The target is the PTS IIA-like nitrogen-regulatory protein PtsN from Alphaproteobacteria.

Target sequence: MDNFSDLLAADAVSSAVTLPNKKQLFQKLGQLAADAYGLDATEVIERITERERLGSTGFGGGIAIPHAKLDHLDKVHGVVVLLAEPIAFDAIDEAPVDVVFMLLSPSDSGAEHLKTLARVSRLLRNERHLARIRGVRSDAALYALLAGGETRDAA

Starting binder: SIFKRQVAVVWNYMLAFDYYRDQYKRAKLSKKDRKKYKKLLRELLNRIKKLRKLVRKSKKTALDKKAYKKLIKEIKDLEKKIEKLI

Predicted structure:
């Protein structure tokens, strides 16, 4: 299945976000994780910042996948931010980033963590899919696109 | 640690390779874009070769040489993939 219904809550996606830099983006990501999953925003921010210091998680094409491991998670959780204006991210191709998919994994999830990173990367590398992501006009549309319509948003 | 940094860099290069390869292999790729992604792949190869040297130096003093062997294998595999593509 080429969708992320297993990773994303509906309130863990945010589109048309305007932020000035990577620091503010990480704060937004932490807050979304807190709101959607009940996680400690400060811990999320610290862990993804620590990972980013080891080398930018912007891998090209305007895409970044900040990621970290947290205690007390039972599965991988995702948070998605689509920025209205791209920001500097020190990405390997030096392109600014507008599509951000954060991944938070259980502390002991070695293989699952890496598999999920690869799966997210594969989806985001698809140019047609990426263009559709960039074209969404609401959080609900972004969620529906990423969760593949298999989620029942009947409410 | 130095090892964690090197692992993170290898991971970043692997994702960059996957992206550049997919762009480079598109059926409707313009001559301009083909040159662009070939250049990016060549630059990535150069970075990977530099990283391999640094990882080998780090392995000489490492306590966990088995982890370093695995990382070097991943780097060599990526090197080979790029070389075959371009």
């Amino acid at each position: 299945m080429d969708n992320f219904s297993d990773l994303l809550a509906a309130d863990a996606v945010s589109s048309a976000v305007t932020l000035p830099n990577k620091k503010q983006l990480f704060q937004k990501l932490g807050q979304l994780a807190a709101d959607a999953y009940g996680l400690d925003a400060t811990e999320v921010i610290e862990r993804i910042t620590e990972r980013e210091r080891l080398g930018s998680t912007g891998f090209g094409g305007g895409i970044a996948i900040p990621h970290a491991k947290l205690d007390h998670l039972d599965k991988v959780h995702g948070v998605v931010v689509l920025l209205a204006e791209p920001i500097a991210f020190d990405a390997i191709d030096e392109a600014p980033v507008d599509v951000v998919f954060m991944l938070l994994s259980p502390s002991d999830s070695g293989a699952e963590h890496l598999k999920t990173l690869a799966r997210v990367s594969r989806l985001l590398r698809n140019e047609r899919h990426l263009a559709r992501i960039r074209g969404v006009r609401s959080d609900a549309a972004l969620y529906a696109l990423l969760a593949g319509g298999e989620t029942r948003d009947a409410a | 640690s130095i090892f964690k940094r090197q692992v993170a860099v290898v991971w970043n290069y692997m994702l960059a390779f996957d992206y550049y390869r997919d762009q480079y292999k598109r059926a409707k790729l313009s001559k301009k874009d083909r040159k662009k992604y070939k250049k990016l792949l060549r630059e990535l190869l150069n970075r990977i070769k530099k990283l391999r040297k640094l990882v080998r130096k780090s392995k000489k003093t490492a306590l966990d040489k088995k982890a370093y062997k695995k990382l070097i294998k991943e780097i060599k595999d990526l090197e080979k993939k790029i070389e075959k593509l371009i």

The structures and binding effects below, however plausible, are computed predictions rather than measurements.

## Mutant 1: positions 15 and 39

Binder Leu15, in the first helix, rests on target Phe59, while Lys39, in the second, has no lasting contact. Is p.Leu15Phe/p.Lys39Arg predicted to bind less well than the starting design?

No, it binds better in the model and becomes the baseline. The pose shifts, and Phe15 reaches target Leu117, Ala118 and Ser121 as well as Phe59. Arg39 makes no steady contact, so the ring filling this largely hydrophobic patch is the likelier explanation.

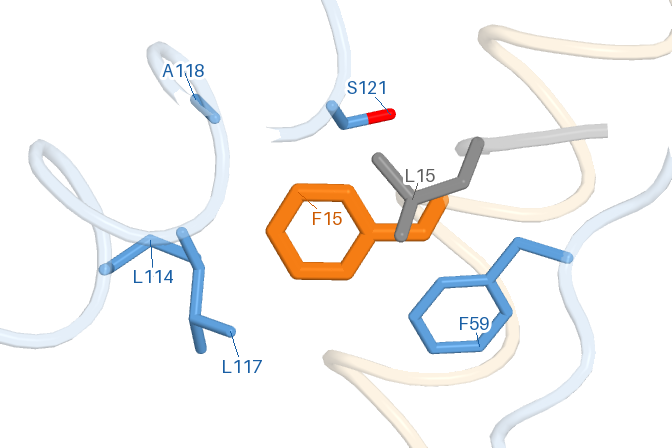
The p.Leu15Phe substitution near target Phe59, Leu117, Ala118 and Ser121, with the old side chain gray, the new one orange and target residues blue. Only one of the repeated predictions is pictured each time, with dashes for its possible hydrogen bonds; a bond that most other predictions lack is treated as absent in the text.

## Mutant 2: positions 8 and 15

Binder Ala8 lies against target Arg51, and Phe15 covers the patch around target Phe59. If only predicted improvements are worth keeping, does p.Ala8Gly/p.Phe15Ile qualify?

It doesn't; modelled binding is flat. The Gly8 backbone hydrogen-bonds to target Arg51, and Ile15 keeps the patch except for Ala118. A branched hydrocarbon can apparently stand in for the ring here.

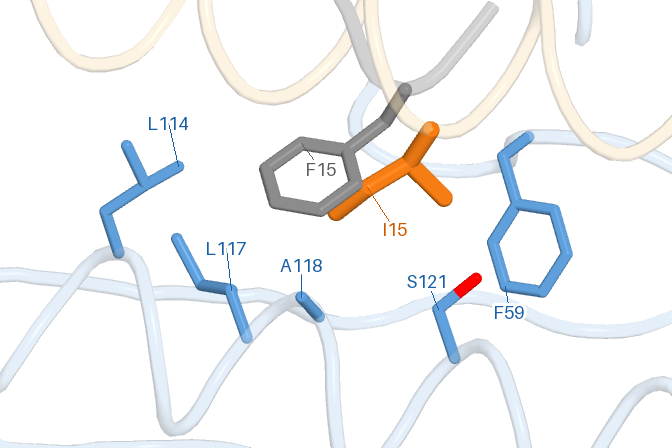
The p.Phe15Ile substitution beside target Phe59, Leu117, Ala118 and Ser121.

## Mutant 3: positions 20 and 26

Binder Tyr20 leans on target Ile92, and Arg26, in the loop, forms a salt bridge with target Glu127. Does p.Tyr20Leu/p.Arg26Lys send predicted binding up, down or nowhere?

Essentially nowhere. The binder adopts a different pose, leaving Leu20 without a steady partner. Lys26 hydrogen-bonds to the backbone of target Ser107 but sits near the like-charged Lys69. The new arrangement seems an even trade.

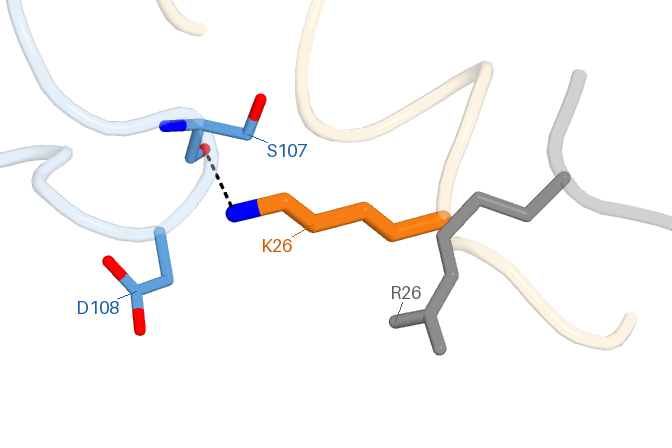
The p.Arg26Lys substitution near target Ser107 and Asp108, with the old binder laid onto the new pose.

## Mutant 4: positions 15 and 36

Binder Phe15 spans the target's Phe59 patch, while Lys36 grazes target Asp93. What does p.Phe15Leu/p.Lys36His do to predicted affinity?

It lowers it. Leu15 touches only target Phe59, and His36 has no stable contact. This mirrors the first mutant, suggesting that reaching target Leu117 and Ser121 matters, though position 36 may contribute.

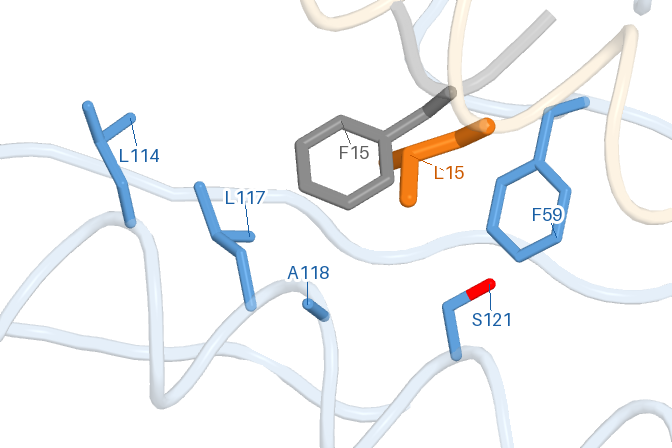
The p.Phe15Leu substitution among target Phe59, Leu117, Ala118 and Ser121.

## Mutant 5: positions 18 and 36

Binder Asp18 only brushes target Arg125, as Lys36 does target Asp93. Is p.Asp18Gln/p.Lys36Asn expected to bind less well than the baseline?

Yes, less well. Gln18 packs and hydrogen-bonds against target Arg125, but Asn36 finds no partner and binder Trp11 loses target His113 and Leu117. Giving up a negative charge beside arginine may be costly, although both mutants that replace Lys36 have also fallen.

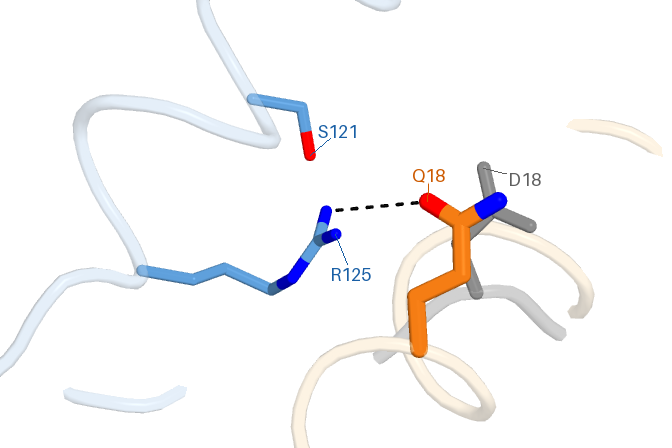
The p.Asp18Gln substitution next to target Ser121 and Arg125.

## Mutant 6: positions 8 and 18

Binder Ala8 contacts target Arg51, and Asp18 hardly reaches target Arg125. Does p.Ala8Gly/p.Asp18Glu make the cut as a predicted improvement?

It does; modelled binding rises sharply, making this the new baseline. The Gly8 backbone hydrogen-bonds to target Arg51, and Glu18 lies along Arg125 in a salt bridge. Glutamate combines glutamine's reach with aspartate's charge, which plausibly helps, but neither substitution is tested alone.

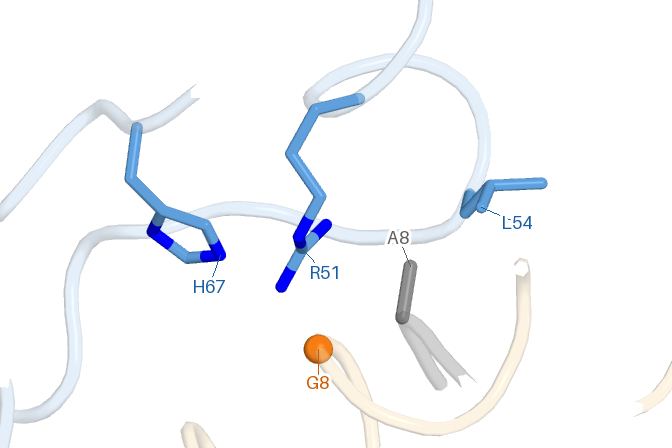
The p.Ala8Gly substitution near target Arg51, Leu54 and His67.

## Mutant 7: positions 11, 12, 20 and 56

Binder Trp11 rests on target Leu114. Asn12 touches target Thr57 and hydrogen-bonds to the Ser56 backbone, Tyr20 engages target Ile92 and Asp93, and Arg56 has no steady partner. Up, down or flat: where does p.Trp11Lys/p.Asn12Ile/p.Tyr20Leu/p.Arg56Glu take predicted binding?

Far up, and all four substitutions enter the baseline. Lys11 keeps target Leu114, Ile12 nestles against target Thr57 and His67, Leu20 skims the old tyrosine's partners, and Glu56 stays off the interface. Nonpolar packing at position 12 may be worth more than the lost hydrogen bond, but the credit belongs to the group.

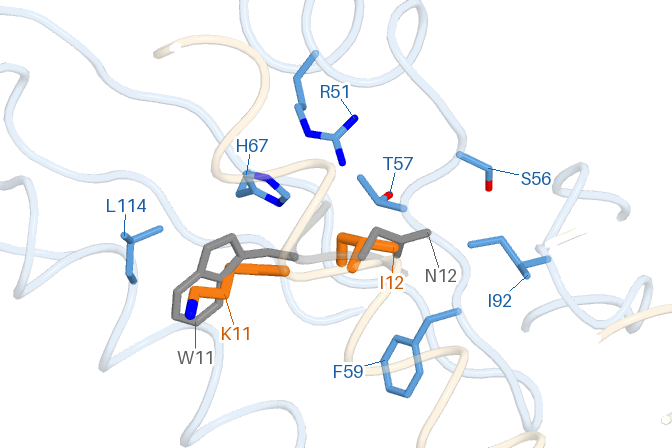
The p.Trp11Lys and p.Asn12Ile substitutions with target Ser56, Thr57, His67 and Leu114.

## Mutant 8: positions 12, 39, 43 and 47

Binder Ile12 sits on target Thr57 and His67. Arg39 now forms a salt bridge with target Glu94, Glu43 lies near that same acid, and Arg47 grazes target Ile92. How does p.Ile12Ser/p.Arg39Tyr/p.Glu43Gln/p.Arg47Tyr affect predicted affinity?

It lowers it greatly. Ser12 hydrogen-bonds to target Arg51, Tyr39 hydrogen-bonds to target Glu94, Gln43 has no lasting contact, and Tyr47 still only grazes. Hydrogen bonds, which compete with water, probably fail to repay the lost packing and salt bridge.

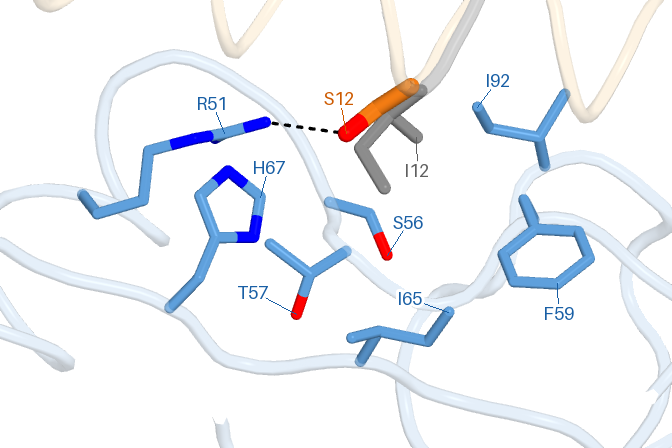
The p.Ile12Ser substitution near target Arg51, Thr57 and His67.

## Mutant 9: positions 19, 20, 26 and 47

Binder Tyr19 lies over target Gly60, Gly61 and Asp93. Leu20 and Arg47 brush target Ile92, and Arg26 pairs with target Glu127. Is p.Tyr19Phe/p.Leu20Gln/p.Arg26Val/p.Arg47Glu predicted to bind less well than the baseline?

Yes, much less well, and no reliable binding mode emerges. With no contacts to inspect, the cause is open. Losing the tyrosine hydroxyl, or two positive charges facing acidic parts of the target, could matter.

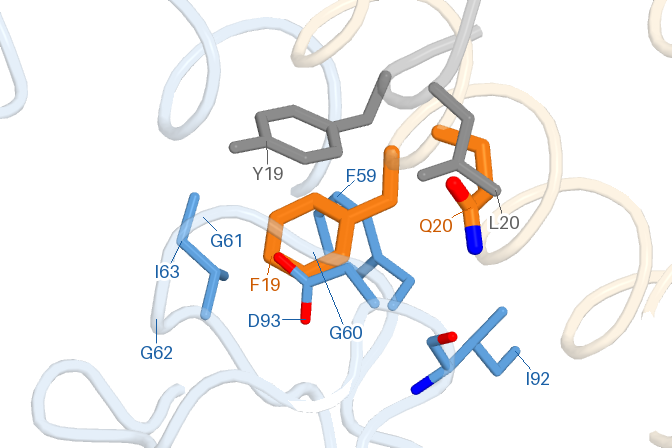
The p.Tyr19Phe and p.Leu20Gln substitutions laid onto the baseline pose, near target Gly60, Gly61, Ile92 and Asp93.

## Mutant 10: positions 15 and 23

Binder Phe15 covers target Phe59, Leu117, Ala118 and Ser121, while Gln23 has no steady partner. On a budget that covers only predicted gains, does p.Phe15Ile/p.Gln23Lys qualify?

It doesn't; computed binding holds level. Ile15 retains target Phe59 and Ser121, and Lys23 just reaches target Glu127. Binder Lys11 picks up target Leu117, perhaps compensating for the smaller side chain at 15.

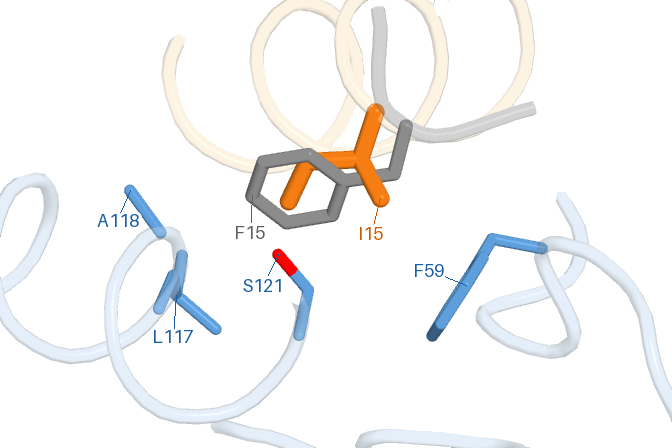
The p.Phe15Ile substitution with target Phe59, Leu117, Ala118 and Ser121.

## Mutant 11: positions 12 and 15

Binder Ile12 contacts target Thr57 and His67, one helical turn from Phe15 on the target's Phe59 patch. Is predicted binding up, down or flat with p.Ile12Tyr/p.Phe15Tyr?

Down, by a lot. Tyr12 hydrogen-bonds to the target backbone from Ser56 to Phe59 and packs against that loop. Tyr15 loses target Phe59, as does binder Ala16. Two bulky rings with polar tips may crowd this site, and burying those hydroxyls could cost more than their bonds return.

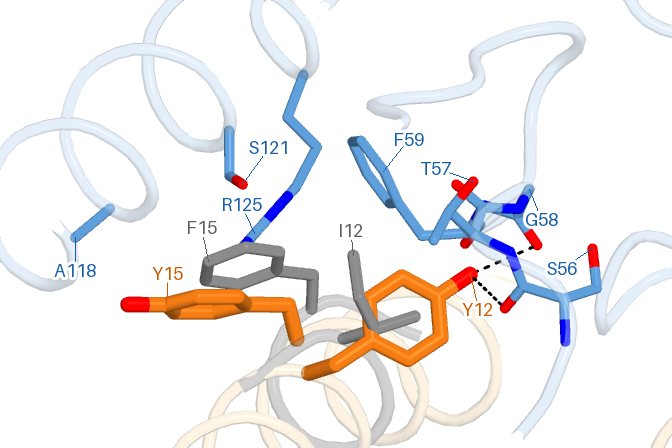
The p.Ile12Tyr and p.Phe15Tyr substitutions beside target Ser56 to Phe59, Ala118 and Ser121.

## Mutant 12: positions 8, 11, 26 and 43

Binder Gly8 skims target Arg51 and His67, and Lys11 rests on target Leu114. Arg26 pairs with target Glu127, while Glu43 sits near the like-charged target Glu94. What does p.Gly8Ser/p.Lys11Ala/p.Arg26Lys/p.Glu43Gly do to expected affinity?

It leaves it about unchanged. Ser8 hydrogen-bonds to target Arg51 and His67, Ala11 scarcely reaches target Leu114, Lys26 preserves the salt bridge, and Gly43 removes the repulsion. Small gains and losses may cancel.

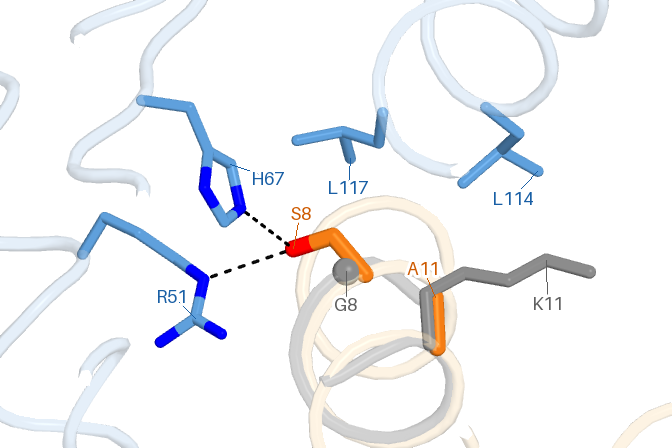
The p.Gly8Ser and p.Lys11Ala substitutions near target Arg51, His67 and Leu114.

## Mutant 13: positions 15 and 33

Binder Phe15 fills the target's Phe59 patch, and Asp33, in the second helix, has no lasting contact. Does p.Phe15Ile/p.Asp33Leu bind less well than the baseline in the model?

No, about as well. Ile15 holds target Phe59 and Ser121, while binder Lys11 extends to target Leu117 and Ala118, again possibly making up the difference. Leu33 stays clear of the target.

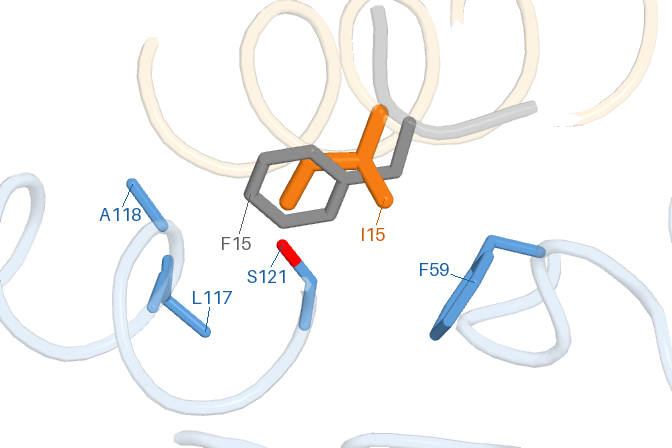
The p.Phe15Ile substitution alongside target Phe59, Leu117, Ala118 and Ser121.

## Mutant 14: positions 18, 19, 40 and 47

Binder Glu18 pairs with target Arg125, and Tyr19 covers target Gly60, Gly61 and Asp93. Leu40 leans on target Asp93 and Glu94, and Arg47 grazes target Ile92. Does p.Glu18Ala/p.Tyr19His/p.Leu40Asn/p.Arg47Tyr earn a place as a predicted improvement?

It doesn't; computed binding drops steeply, with no dependable pose. Removing a salt bridge while altering two packing residues probably strips away too much, though no single substitution can be blamed.

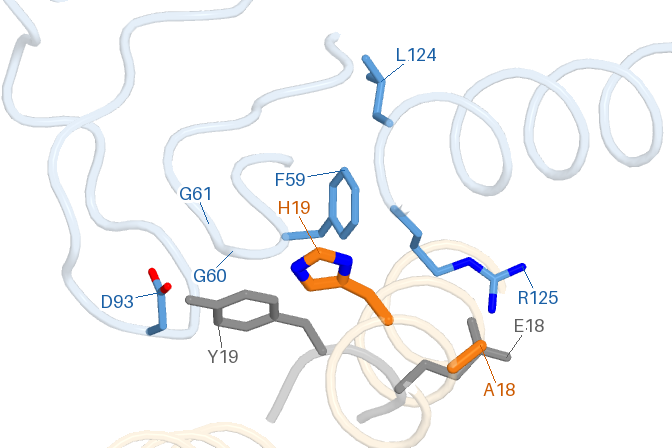
The p.Glu18Ala and p.Tyr19His substitutions near target Gly60, Gly61, Asp93 and Arg125.

## Mutant 15: positions 15 and 56

Binder Phe15 sits on the target's Phe59 patch, and Glu56 makes no steady contact. Up, down or flat: what is predicted for p.Phe15Ile/p.Glu56Lys?

Far down, without a trustworthy pose. Ile15 is tolerated in three other mutants, so suspicion falls on Lys56 or the combination. The contacts offer no explanation, and earlier baselines dock with a positive arginine at 56.

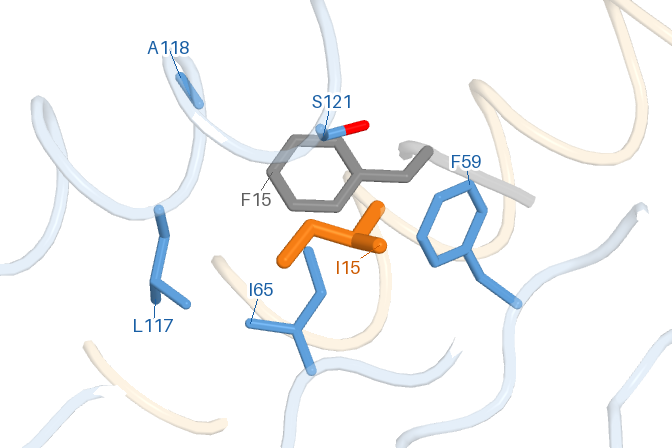
The p.Phe15Ile substitution laid onto the baseline pose, near target Phe59, Leu117, Ala118 and Ser121.

## What PtsN wants from a binder

The best design is mutant 7, which also carries the substitutions of mutants 1 and 6. It is predicted to bind far better than the start, with a confidently modelled interface.

Final binder: SIFKRQVGVVKIYMFAFEYLRDQYKRAKLSKKDRKKYKRLLRELLNRIKKLRKLVEKSKKTALDKKAYKKLIKEIKDLEKKIEKLI

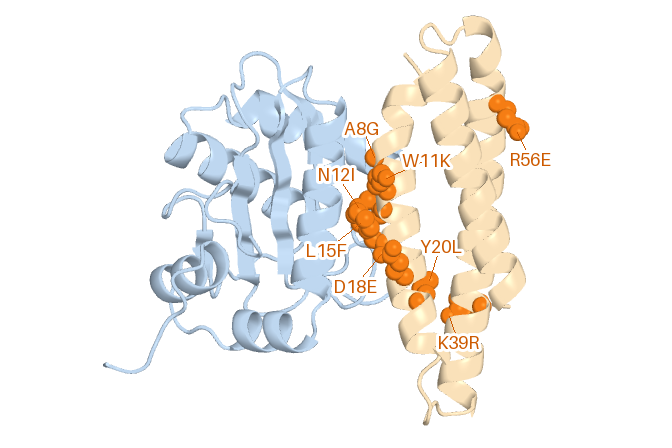
The final complex, with the target pale blue, the binder pale orange and side chains that differ from the start as orange spheres.

The predictions favor a nonpolar center on the binder's first helix: phenylalanine at 15 against target Phe59, Leu117, Ala118 and Ser121, and isoleucine at 12 against target Thr57 and His67. Isoleucine usually serves at 15 too. Beside these, they favor Tyr19 over target Gly60 and Gly61, and small residues at 8.

Around that center, the favored design pairs charges: binder Glu18 with target Arg125, Arg26 (or lysine) with target Glu127, and Arg39 with target Glu94. Binder Leu40 adds packing against target Asp93 and Glu94, while position 11 looks permissive.

Most lessons come from combined substitutions, but the predictions argue against leucine at 15, tyrosines at both 12 and 15, neutralizing position 18, and combining Ile15 with Lys56. Above all, they discourage trading nonpolar packing and salt bridges for extra hydrogen bonds.